# A minibinder for an acyl carrier protein, one mutation at a time

The most distinctive residue of this site is a serine, set between an aspartate and an isoleucine at the start of a helix. In acyl carrier proteins, this serine carries the phosphopantetheine arm that holds growing acyl chains. The target here was an acyl carrier protein from Lactobacillaceae, and the binder a helical miniprotein of 94 residues. All structures were modelled, and every effect on binding came from a calculation on the interface rather than from an experiment.

Target: MTKQEIFDKISKIIEDRFEVSKDKITNDLNFRTDLDADSIDFVEFIMELEDTFGAEISDDDAEKLTTIGQVVDYIYDHQEKTD

Starting binder: SREERIRVRRYYGLAPVREFARVLEEVEREQVSDSPEAFIRLFLELIREKAGDEPISIYVRLYRFLRENAGKSAEELASDLRRFLAELKEELRQ

The serine, target S39, led into a hydrophobic strip of I40, F42, V43 and M47, bordered by acidic residues. The binder laid its third helix along this strip, presenting I56, Y59, V60 and Y63, while arginines from all three helices reached the surrounding carboxylates. Each step made one mutation in the parent, the best design up to that point, and was compared with it.

## Step 1: Y63L

Y63L, in the binder's third helix, was predicted to be strongly beneficial. The tyrosine had lain against target I40, V43, E44 and M47, and leucine touched the same residues. Elsewhere, binder L44 and I47 now reached target I40, and binder D53 gained a backbone hydrogen bond with target S39, although a few contacts lapsed, including the salt bridge from binder R48 to target E44. The smaller side chain probably let the binder settle more closely around I40. This variant became the parent.

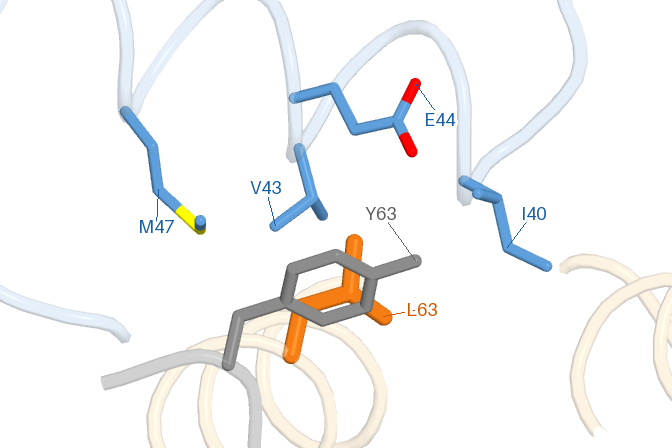
Y63L against target I40, V43, E44 and M47, with the old side chain in gray, the new one in orange and target residues in blue. Here and below, any dashes link polar atoms that lie close in one sampled model; a bond that most other predictions lack is treated as absent in the text.

## Step 2: A15Q

The first-helix mutation A15Q was predicted to be neutral. Neither alanine nor glutamine held a lasting contact with the target. The salt bridge from binder R9 to target D60 disappeared at no evident cost, and the parent was kept.

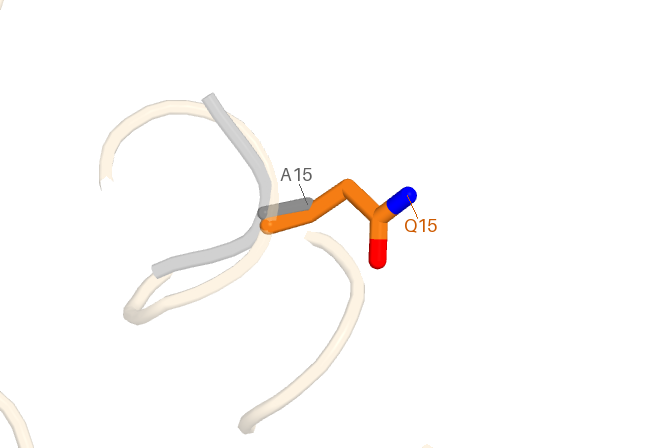
A15Q, with no target residue near enough to draw.

## Step 3: G13A

For G13A, in the same helix, the predicted effect was neutral. Alanine generally favors a helix more than glycine does, but neither engaged the target here, and the mutation was not retained.

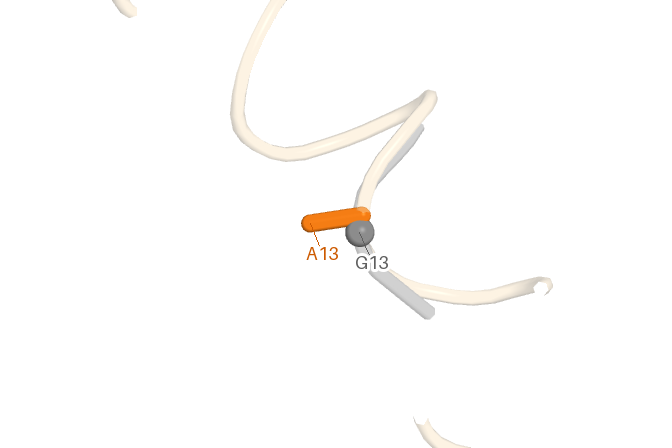
G13A, with no target residue in range.

## Step 4: R64S

R64S was predicted to be strongly deleterious. From the binder's third helix, the arginine had formed a salt bridge with target E50 and a hydrogen bond to the backbone of target I57. With serine, the binder could no longer be placed reliably. Short and uncharged, serine presumably could replace neither interaction, and R64 stayed.

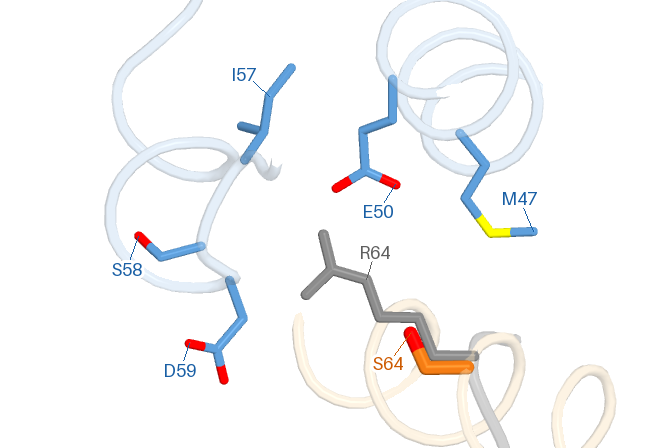
R64S laid onto the parent's pose, near target M47, E50, I57, S58 and D59.

## Step 5: L63A

Trimming the binder's leucine with L63A was predicted to be strongly deleterious. L63 had covered target I40, V43, E44 and M47, whereas the alanine variant gave no trustworthy binding mode. Going smaller than tyrosine evidently had a limit, as a methyl group probably left the hydrophobic strip uncovered. Leucine was kept.

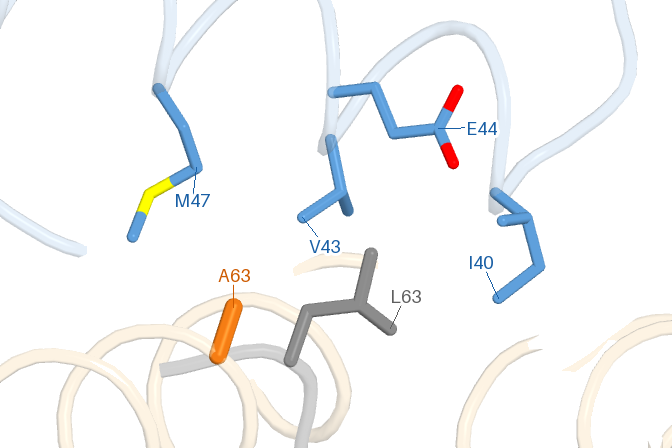
L63A beside target I40, V43, E44 and M47.

## Step 6: Y11R

Y11R, in the first helix, came out neutral in the prediction. An extra positive charge might suit an acidic target, but the arginine, like the tyrosine, found no steady partner there. Binder R9 again let go of target D60, and the parent stood.

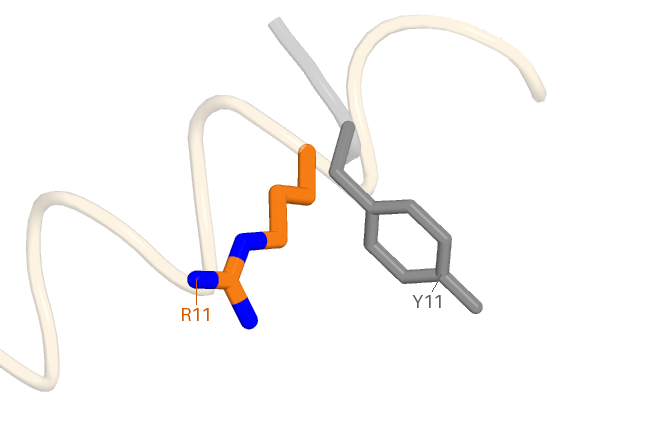
Y11R, with no target residue close enough to show.

## Step 7: R64M

R64M was predicted to be strongly deleterious and was discarded. Methionine keeps much of arginine's length but lacks the guanidinium that had engaged target E50 and the I57 backbone, and the model gave no dependable complex. Together with the serine result, this suggested that the charged, hydrogen-bonding tip was what mattered.

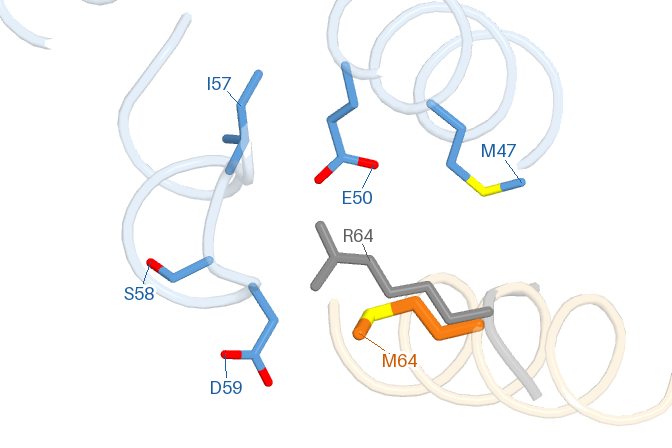
R64M superimposed on the parent's pose, with target M47, E50, I57, S58 and D59.

## Step 8: R5L

Near the binder's N-terminus, R5L was predicted to be deleterious. Neither side chain had a persistent target contact, but the interface shifted. Binder S1 formed hydrogen bonds with target D59 and D60, while binder E4 came close to the like charge of D60. The R9 salt bridge was lost, as were the contacts of binder L44 with target I40 and binder D53 with target S39. Repulsion and looser packing may explain the cost, and R5 was kept.

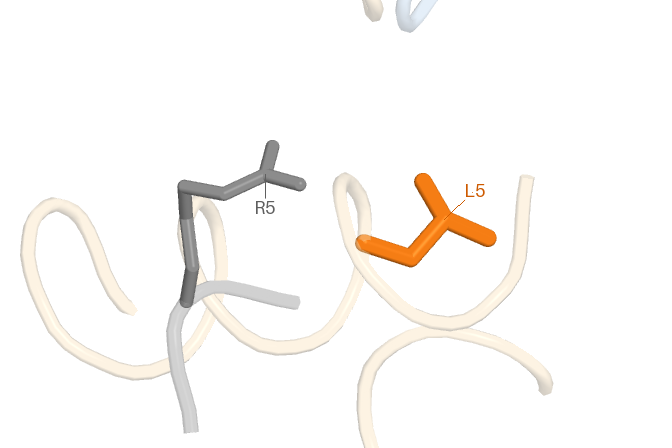
R5L, with the old binder laid onto the new pose and no target residue near enough to draw.

## Step 9: P16L

P16L was predicted to be beneficial. This first-helix position made no steady contact with the target before or after, although binder R61 regained a salt bridge with target D59 that the starting design had also made. Proline lacks the amide hydrogen that a helix needs, so leucine may have steadied the fold, but the contacts alone do not establish a cause. The variant became the new parent.

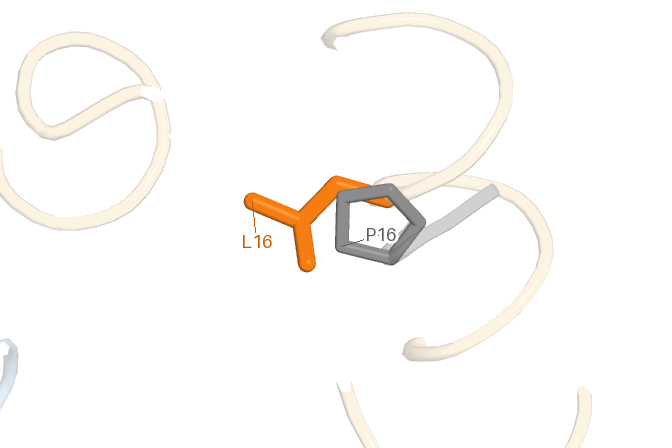
P16L, with no target residue within drawing range.

## Step 10: R67Q

The prediction for R67Q was strongly deleterious. Farther along the binder's third helix, R67 had rested on target M47 and paired with D51. The glutamine variant had no reliable placement on the target. Glutamine can donate hydrogen bonds, but it is shorter and uncharged, which probably left D51 without an adequate partner. The arginine remained.

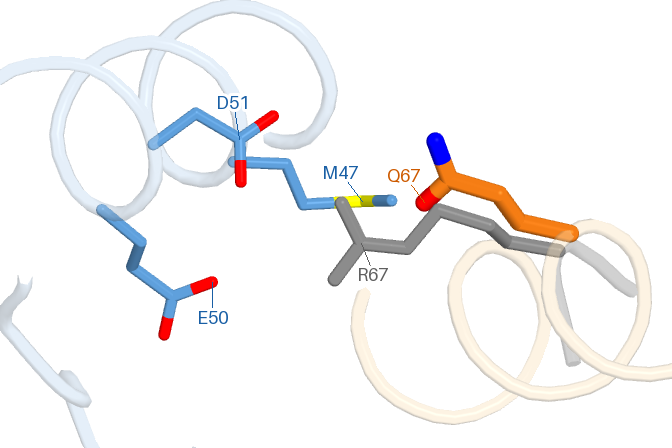
R67Q laid onto the parent's pose, beside target M47, E50 and D51.

## Step 11: V60L

V60L, in the middle of the binder's contact face, was predicted to be neutral. Valine had touched target V43 and D59, and the longer leucine kept V43 while exchanging D59 for M47. Neighboring residues made new contacts, including a salt bridge from binder R64 to target D59, but binder D53 lost its links to target R32 and S39. Gains and losses apparently balanced, and valine was retained.

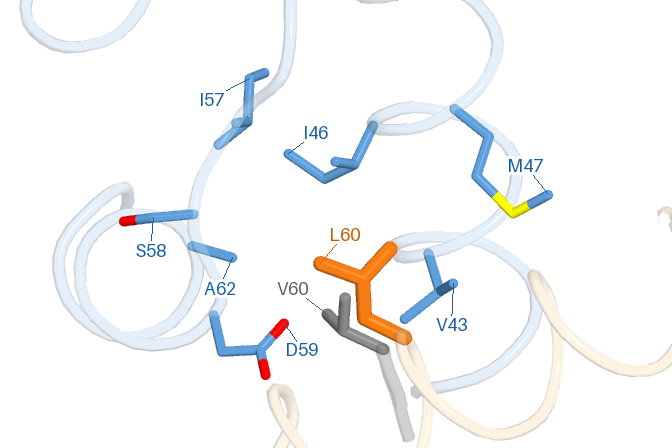
V60L among target V43, I46, M47, I57, S58, D59 and A62.

## Step 12: I56T

I56T, at the start of the binder's third helix, was predicted to be strongly deleterious. Isoleucine had nestled among target S39, F42, A62 and E63, with a backbone hydrogen bond to E63. The threonine variant yielded no convincing complex and was dropped. Threonine shares the branched shape, but it was probably too small and polar to fill the space beside F42.

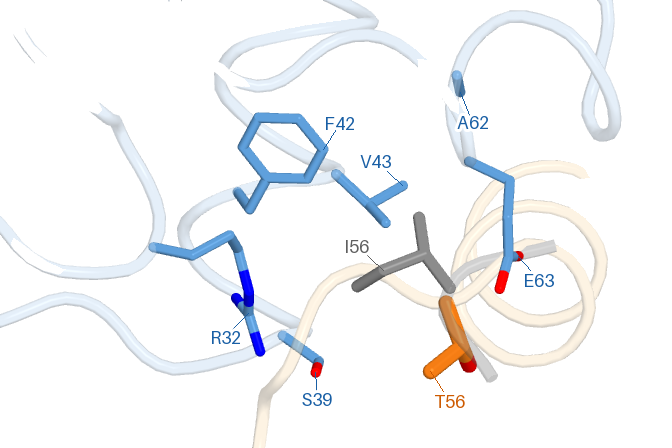
I56T placed on the parent's pose, with target R32, S39, F42, V43, A62 and E63.

## Step 13: I56F

An aromatic ring at the same position, I56F, was predicted to be strongly deleterious. Phenylalanine touched all of isoleucine's partners and added target V43, yet the backbone hydrogen bond to target E63 was gone. So were the salt bridges from binder R9 to target D60 and from binder D53 to target R32. The ring may have been too bulky to let the helix end seat properly, and I56 stayed.

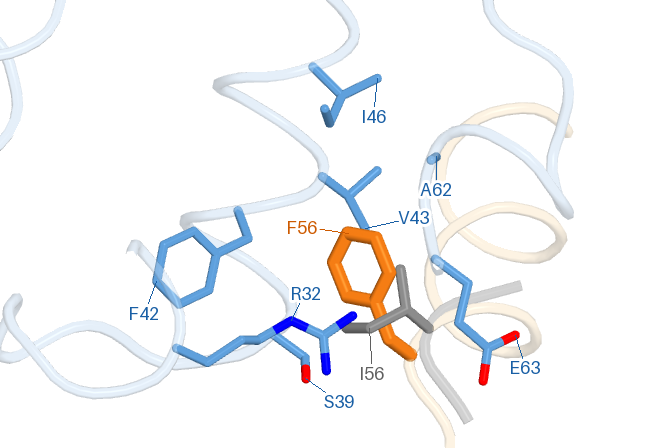
I56F among target R32, S39, F42, V43, I46, A62 and E63.

## Step 14: L63I

Exchanging isomers with L63I was predicted to be neutral. In this parent, leucine touched target I40 and V43. Isoleucine kept only V43, while binder R64 came to lie against target M47. A similar nonpolar volume seemed sufficient despite the different branching, and the parent was unchanged.

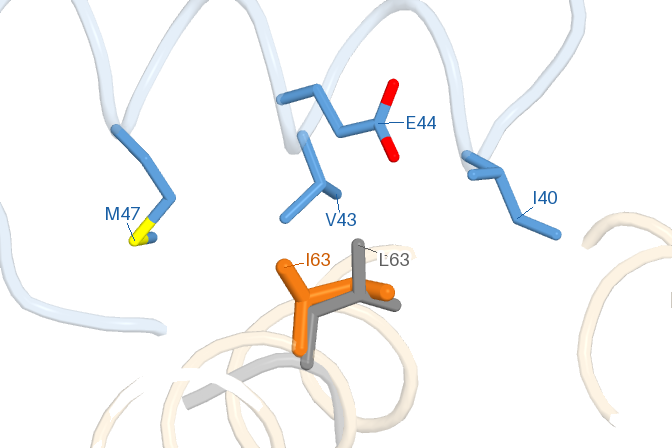
L63I facing target I40, V43, E44 and M47.

## Step 15: R48V

In the binder's second helix, R48V was predicted to be deleterious. Arginine had leaned on target D38 and I40 and formed salt bridges with D38 and D41. Valine preserved the packing but could not pair with the aspartates, and binder D53 also lost its hold on target R32 and S39. Since D53 had lost the same contacts in the neutral V60L, the missing charge was the likelier cause. R48 was kept.

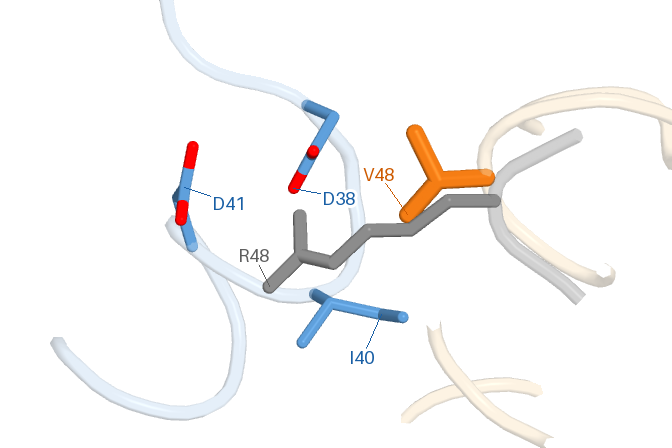
R48V next to target D38, I40 and D41.

## Step 16: L63M

With L63M, the predicted outcome was neutral. Methionine retained leucine's contacts with target I40 and V43 and extended to E44, while binder D53 lost its salt bridge to target R32. A flexible, medium-sized hydrophobic side chain appeared to serve about equally well, so leucine stayed.

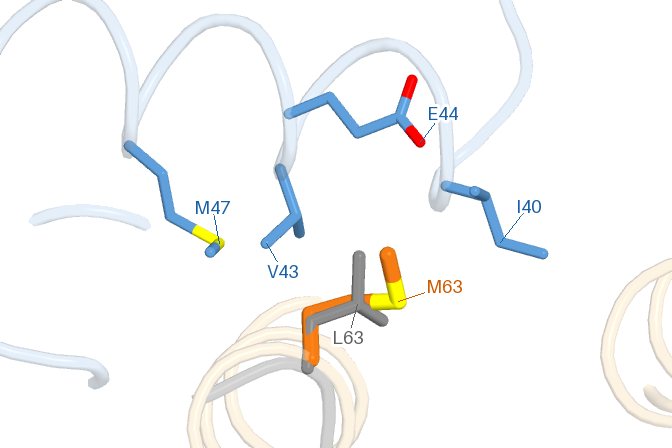
L63M alongside target I40, V43, E44 and M47.

## Step 17: I56N

I56N was predicted to be strongly deleterious and was not adopted. Where isoleucine had fitted among target S39, F42, A62 and E63, asparagine left the binder's placement uncertain. A polar amide is costly to bury beside F42 and A62. With the threonine and phenylalanine results, this suggested a pocket selective for both shape and hydrophobicity.

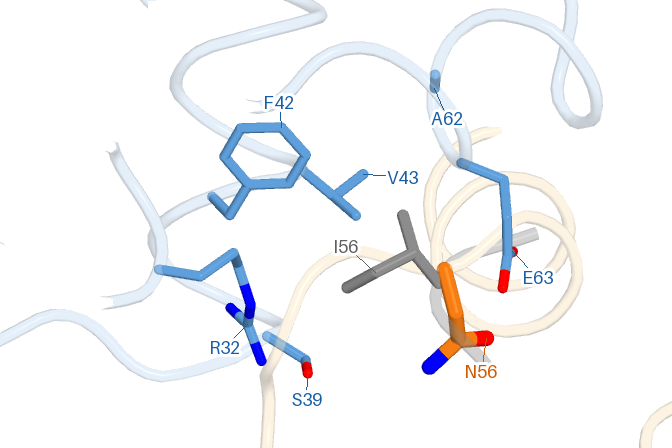
I56N overlaid on the parent's pose, with target R32, S39, F42, V43, A62 and E63.

## The design carrying Y63L and P16L

The best design combined Y63L and P16L. Its interface was modelled with confidence, and its predicted binding was much better than that of the starting design.

Final binder: SREERIRVRRYYGLALVREFARVLEEVEREQVSDSPEAFIRLFLELIREKAGDEPISIYVRLLRFLRENAGKSAEELASDLRRFLAELKEELRQ

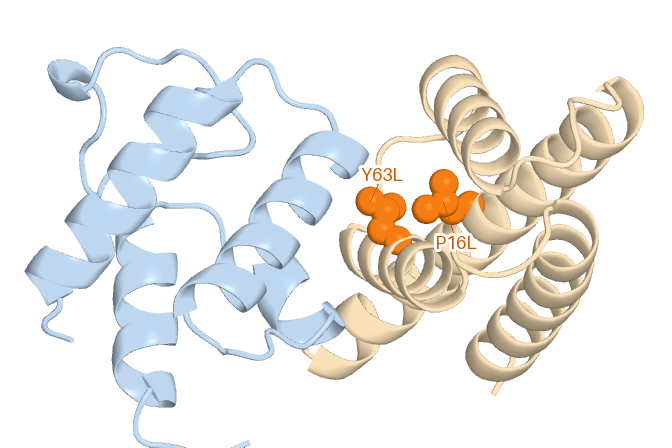
The final complex, with the target in pale blue, the binder in pale orange and the side chains that differ from the start as orange spheres.

## What this target wants from a binder

The predictions favored a helix presenting medium-sized, nonaromatic hydrophobic side chains at binder positions 56, 60 and 63. Position 56, beside target F42, preferred isoleucine to every replacement tried. Position 60, over target V43, accepted valine or leucine. Position 63 accepted leucine, isoleucine or methionine, while tyrosine seemed too large and alanine too small. Binder L44, I47 and Y59, which were not varied, completed the cover around target I40.

At the acidic rim, the models favored arginines: binder R64 for target E50 and the I57 backbone, R67 for D51, and R48 for D38 and D41. The first helix tolerated the mutations at positions 11, 13 and 15, and preferred arginine to leucine at 5 and leucine to proline at 16, probably for indirect reasons. Above all, the predictions argued against removing the charge at 64 or 67, putting a polar residue at 56, and overfilling or underfilling the hydrophobic sites at 56 and 63.